# Tuning a minibinder against an antitoxin

The target, an antitoxin: MAGFLDRAKEKAETALNQGKEKVGEVQAQREGQALLRRLGAAYFNEQRGSGSPQEVQDALQAVHAHIAQHGDGFLTRG

The starting design, an 87-residue minibinder: SFRRAVRRAIRRIARRVQRFLRRRGFSPEAIDTVDQIADIILEALEEADGSDGSDGPDGDREARALLEFFAAQQFRLVDIFLRALNS

Co-folded model of the target and the binder:
């Protein structure tokens, strides 16, 4: 009777939840990549005399914190 | 017919939501969720068309229920996705 309506709603809600998880995964990947760009820029600036060792350390600590929260998969994408 | 109008409305809503999400920077995979849900609802409408009683008031009521569910869920989808983007 209305069973196909309920099945369709259930499938749609499952797809929505899977999409939500996908958004979170992509956002974490993008944030990790931005942290790597920050670290690379900090390292380069220090090497050319326009940066600071503290910013390199801060950028590296941010990468470690991101790994602790989301894993290290973002280090090898690409 | 009413059911054809409902299918057209579902596709239009999906296209608008996808456009909105794309402009907000969501990945193609996340945006594809909109199509996945639309396809689920459209498939359910096809099953209703093939069943006895799909023509007439009961079939139109079921089609309207699916459209209303889809529209409400798309509103929820946008809210959920925006919250997840900021987490």
């Amino acid at each position: 009777m209305a069973g196909f309506l309920d099945r369709a709603k259930e499938k749609a809600e499952t797809a929505l939840n899977q999409g939500k998880e996908k958004v979170g995964e992509v956002q974490a990947q993008r944030e990790g990549q931005a942290l790597l760009r920050r670290l690379g820029a900090a390292y380069f600036n220090e090497q050319r005399g326009s940066g600071s060792p503290q910013e390199v350390q801060d950028a590296l600590q941010a990468v470690h914190a991101h790994i602790a929260q989301h894993g290290d998969g973002f280090l090898t994408r690409g | 017919s009413f059911r054809r109008a409902v299918r057209r409305a579902i596709r239009r809503i999906a296209r608008r939501v996808q456009r909105f999400l794309r402009r907000r920077g969501f990945s193609p995979e996340a945006i594809d969720t909109v199509d996945q849900i639309a396809d689920i609802i459209l498939e359910a409408l096809e099953e209703a068309d093939g069943s006895d009683g799909s023509d007439g008031p009961d079939g139109d009521r079921e089609a309207r229920a699916l459209l209303e569910f889809f529209a409400a869920q798309q509103f929820r989808l946008v809210d959920i996705f925006l919250r997840a983007l900021n987490s």

The site is a helical stretch of the target, from Phe4 to Glu31. Small residues (Ala8, Ala12, Gly19) sit among larger hydrophobic ones (Phe4, Leu5, Leu16, Val23), with charged side chains alongside. The binder meets it with its second and third helices and the loop before helix 2.

All structures here are computed, and effects on binding are judged from their interface scores, not measured. Each step changes the running best and is compared with it.

## Step 1: Ile40→Tyr + Phe69→Gln

This pair is predicted to be severely damaging. The binder's Ile40 rests against target Ala8 and Lys11, and its Phe69 against Lys9 and Ala12. The variant has no reliable placement, so crowding by tyrosine and loss of the phenyl ring both remain possible causes.

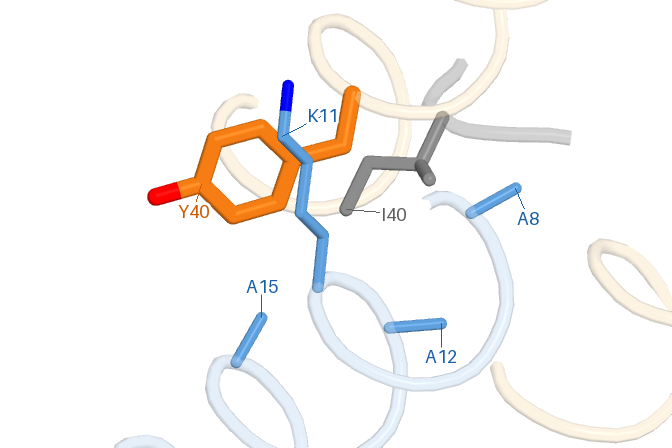
Ile40→Tyr near target Ala8, Lys11, Ala12 and Ala15, with the old side chain gray, the new one orange and target residues blue. The close-ups each come from a single predicted structure, whose polar contacts are dashed; some don't hold up in repeat predictions, and the text doesn't count them.

## Step 2: Ala30→Leu + Ala44→Glu

The result is inferior by the score. Both helix 2 alanines only graze the target. Leu30 now reaches target Lys22, Val23 and Val26, while Glu44 meets Ala8 and forms salt bridges with Arg7 and Lys11. However, binder Phe26, Ser27 and Ile37 each lose a contact, suggesting that the larger side chains disturb the surrounding fit.

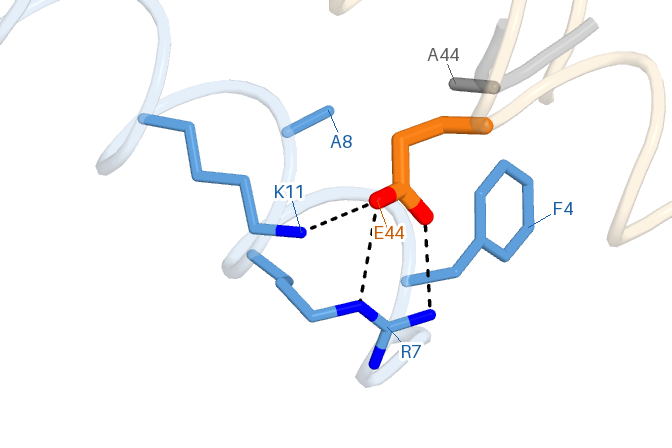
Ala44→Glu beside target Phe4, Arg7, Ala8 and Lys11.

## Step 3: Phe81→Ile

The change is predicted to destabilize the complex strongly. Phe81, in binder helix 3, covers target Gly19, Lys20 and Val23, and without it the binder's position becomes uncertain. Glycine leaves an open patch on a helix, which a flat ring probably covers better than a short, branched side chain.

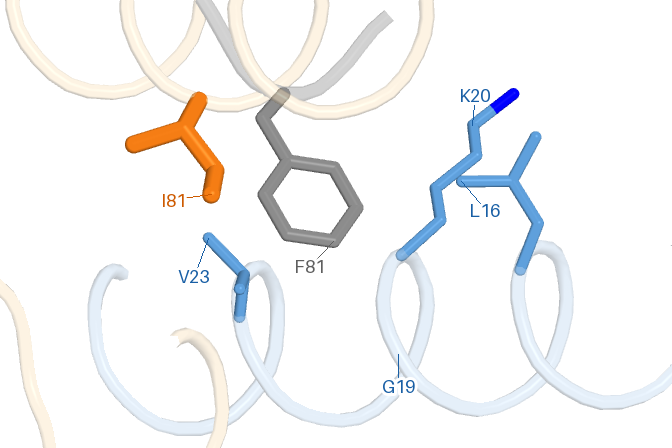
Phe81→Ile with target Leu16, Gly19, Lys20 and Val23.

## Step 4: Phe69→Gln

On its own, this change is far inferior by the score. Polar, flexible glutamine is probably a poor substitute for the ring lying over target Lys9 and Ala12, and no dependable complex emerges. It could account for step 1, leaving the effect of Tyr40 unknown.

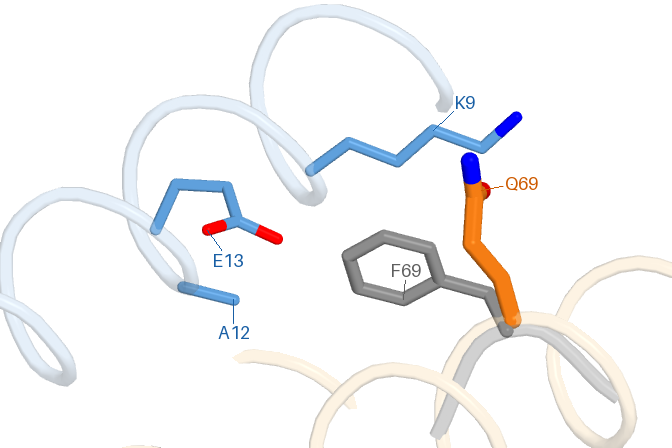
Phe69→Gln, laid onto the earlier design's pose, near target Lys9, Ala12 and Glu13.

## Step 5: Glu62→Phe + Gln73→Asn

Together these are predicted to be very damaging. Binder Glu62 leans on target Phe4. Gln73 touches Ala12 and Leu16, and hydrogen-bonds to Glu13 and the Ala12 backbone. Asparagine, one carbon shorter, may not reach those partners, but the variant's placement is unresolved and either change could be responsible.

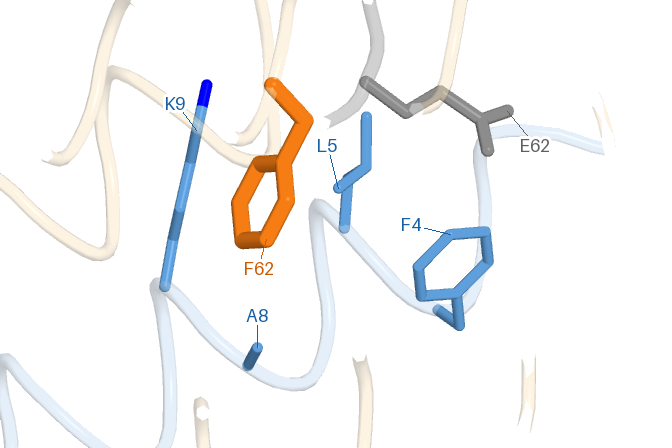
Glu62→Phe, laid onto the earlier design's pose, by target Phe4, Leu5, Ala8 and Lys9.

## Step 6: Phe26→Ala

The score finds this variant inferior. Phe26, in the binder's loop, touches target Val23, whereas alanine merely brushes Arg30. Farther away, binder Ile40 and Arg76 gain contacts, but Ile37 and Gln73 lose Ala12, including Gln73's backbone hydrogen bond. The ring may help set how the whole binder sits.

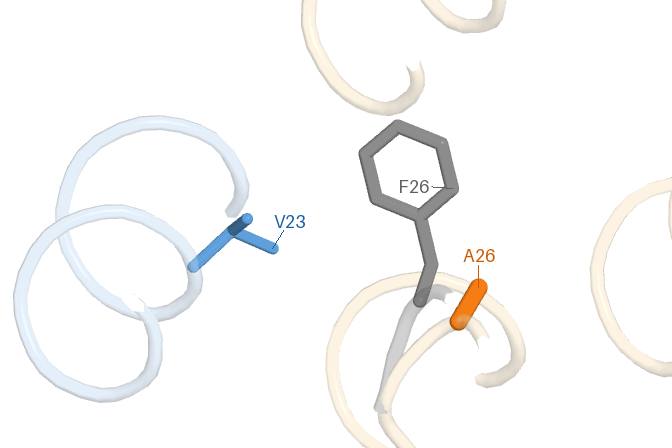
Phe26→Ala next to target Val23.

## Step 7: Ala30→Trp + Ala44→Ile

A large destabilization of the complex is predicted. The binder's alanines sit close to target Lys22 and Val23, and to Phe4 and Ala8, respectively. The bulkier variant cannot be placed with confidence. As in step 2, room may be short at one or both positions.

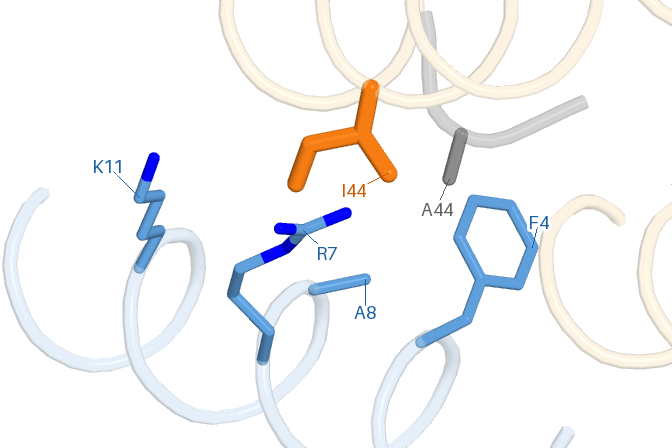
Ala44→Ile among target Phe4, Arg7, Ala8 and Lys11.

## Step 8: Arg76→Val

Valine here is predicted to be highly damaging. Binder Arg76 forms a salt bridge with target Glu13, and the variant has no convincing bound arrangement. Valine lacks both charge and reach, and is less suited to a helix, any of which may contribute.

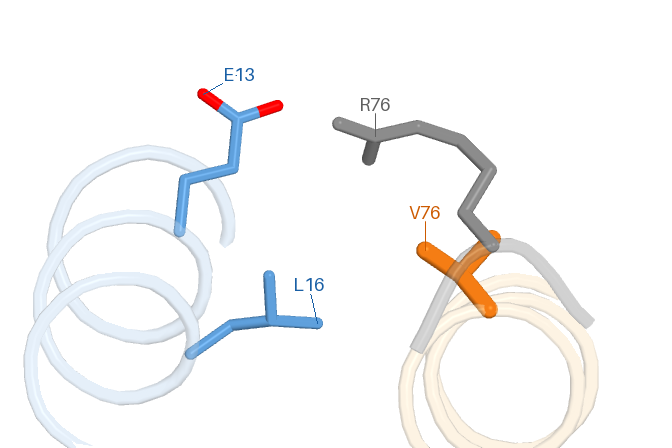
Arg76→Val opposite target Glu13 and Leu16.

## Step 9: Ala48→Tyr

This change is predicted to be tolerated, scoring about the same. Binder Ala48 touches target Phe4, and tyrosine keeps that contact while adding Met1. This end of the site seems to have room for a ring but offers no clear reward, so the starting design remains the running best.

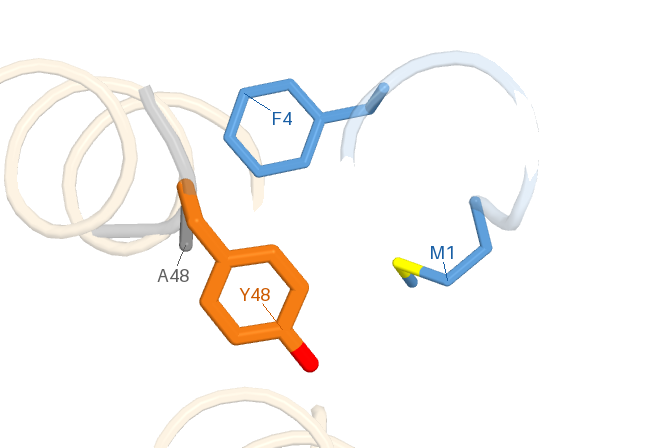
Ala48→Tyr alongside target Met1 and Phe4.

## Step 10: Ala44→Ile + Leu66→Ile

By the score, the pair is greatly inferior. Binder Ala44 lies near target Phe4 and Ala8, and Leu66 meets Leu5. Both replacements branch close to the backbone, which could hinder tight helix packing, but the modelled complex is too uncertain to show this.

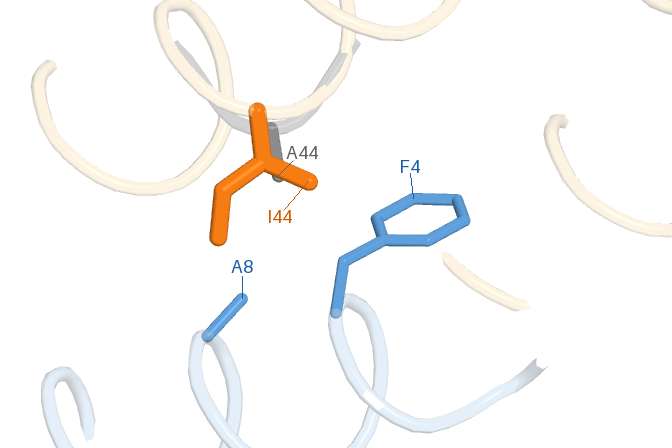
Ala44→Ile, laid onto the earlier design's pose, near target Phe4 and Ala8.

## Step 11: Ser27→Ala + Phe81→Gln

These changes are predicted to destabilize the complex badly. Binder Ser27 originally touches target Val26, and Phe81 spans Gly19, Lys20 and Val23. No trustworthy placement remains. Step 3 makes the missing ring the likelier cause, though Ala27 is not tested separately.

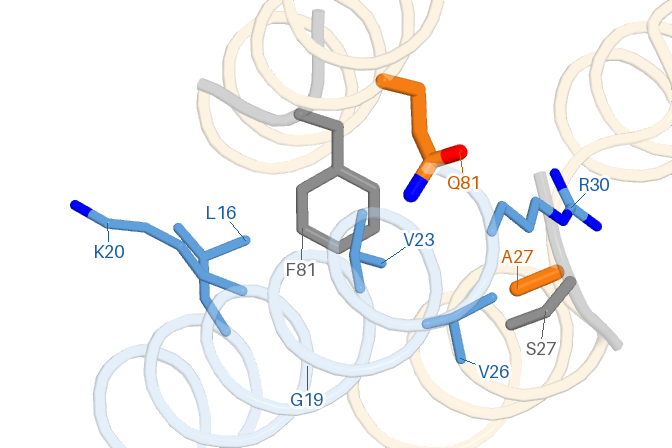
Phe81→Gln and Ser27→Ala with target Leu16, Gly19, Lys20, Val23, Val26 and Arg30.

## Step 12: Ser27→Leu + Ala84→Asp

The combination is predicted to be tolerated, with little net change. Binder Leu27 keeps target Val26 and adds Gln27 and Arg30. Asp84 gives up alanine's contact with Val23 and only skims Lys20 and Gln27. Other contacts shift both ways, so gains and losses may cancel. Neither change is kept.

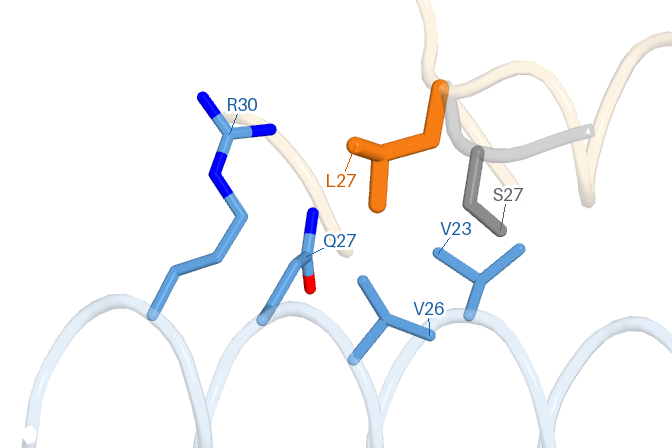
Ser27→Leu facing target Val23, Val26, Gln27 and Arg30.

## Step 13: Ser27→Pro + Ala65→Glu

This pair is predicted to be advantageous and becomes the running best. Binder Pro27 extends serine's contact with target Val26 to Val23 and Arg30, and may stiffen the loop. Ala65 has no consistent partner, but Glu65 lies against target Lys9 and forms a salt bridge with it. Binder Glu29 gains Val26, while Ile37 loses Ala12 and Ala84 loses Val23. The credit cannot be divided between the two changes.

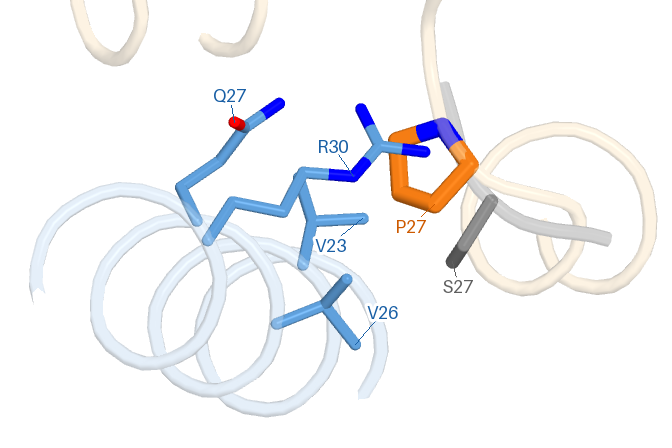
Ser27→Pro against target Val23, Val26, Gln27 and Arg30.

## Step 14: Phe81→Tyr

Against the new running best, tyrosine is inferior by the score. It retains target Gly19 and Val23 but loses Lys20, and binder Pro27 slips away from Val23 and Arg30. The setback is milder than with isoleucine or glutamine, consistent with a ring mattering here and the extra hydroxyl fitting awkwardly.

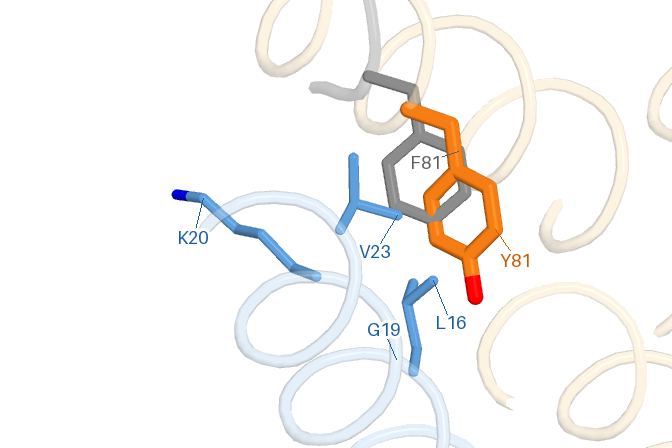
Phe81→Tyr over target Leu16, Gly19, Lys20 and Val23.

## Step 15: Glu62→Leu + Leu66→Asp

The prediction is that this pair is severely damaging. In the running best, binder Glu62 touches target Met1, Phe4 and Leu5, and Leu66 also meets Leu5. The variant yields no credible complex. A charge against leucine is a plausible cause, although losing Glu62 may matter too.

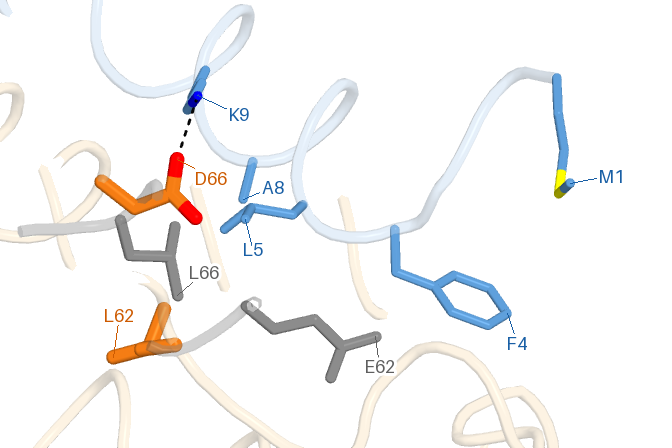
Leu66→Asp and Glu62→Leu around target Met1, Phe4, Leu5, Ala8 and Lys9.

## Step 16: Ala84→Ile

This change is predicted to stabilize the complex and is carried forward. Binder Ala84 has no lasting target contact in the running best, whereas isoleucine reaches Lys20, Val23, Gly24 and Gln27. The added nonpolar surface apparently outweighs losing Phe81's contact with Lys20 and a salt bridge between binder Glu47 and target Arg7.

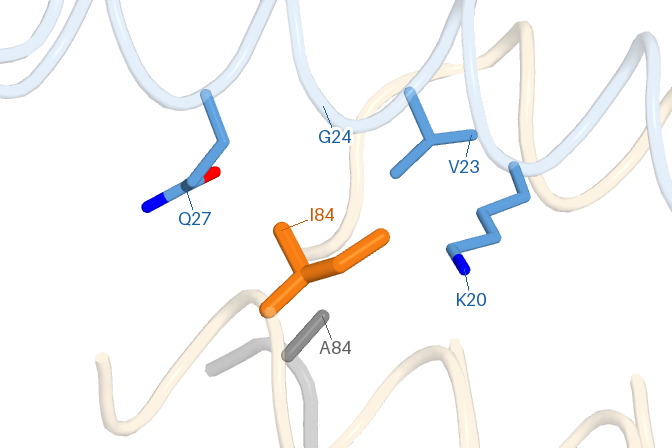
Ala84→Ile amid target Lys20, Val23, Gly24 and Gln27.

## What this target wants

The overall best design carries Ser27→Pro + Ala65→Glu + Ala84→Ile. It is far superior to the start by the score, and its interface is predicted with confidence.

Its sequence: SFRRAVRRAIRRIARRVQRFLRRRGFPPEAIDTVDQIADIILEALEEADGSDGSDGPDGDREARELLEFFAAQQFRLVDIFLRILNS

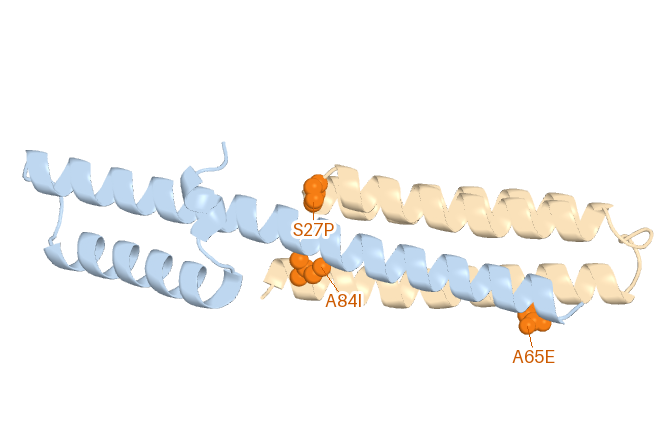
The whole final complex, with the target pale blue, the binder pale orange and side chains that differ from the start as orange spheres.

The predictions favor a hydrophobic strip along the target helix. On the binder, that means phenylalanine at 69 over target Ala12 and at 81 over Gly19 and Val23, with isoleucine at 84 extending the cover to Gly24. Binder Ile37, Ile40, Leu66, Leu77 and Ile80 complete the strip, though none is tested alone. In the loop, the predictions favor keeping Phe26 and, at least together with Glu65, proline at 27.

Beside the strip, they favor long polar side chains matched to the target: Arg76 and Gln73 toward Glu13, and Glu65 toward Lys9. Only Arg76 has support from a single change.

The changes to avoid, on these predictions, are those that remove the rings at binder positions 26, 69 and 81, or the arginine at 76. Paired changes also counsel caution about enlarging Ala30 and Ala44 or replacing Glu62 and Leu66. Added contacts seem to help only when the rest of the interface stays well seated.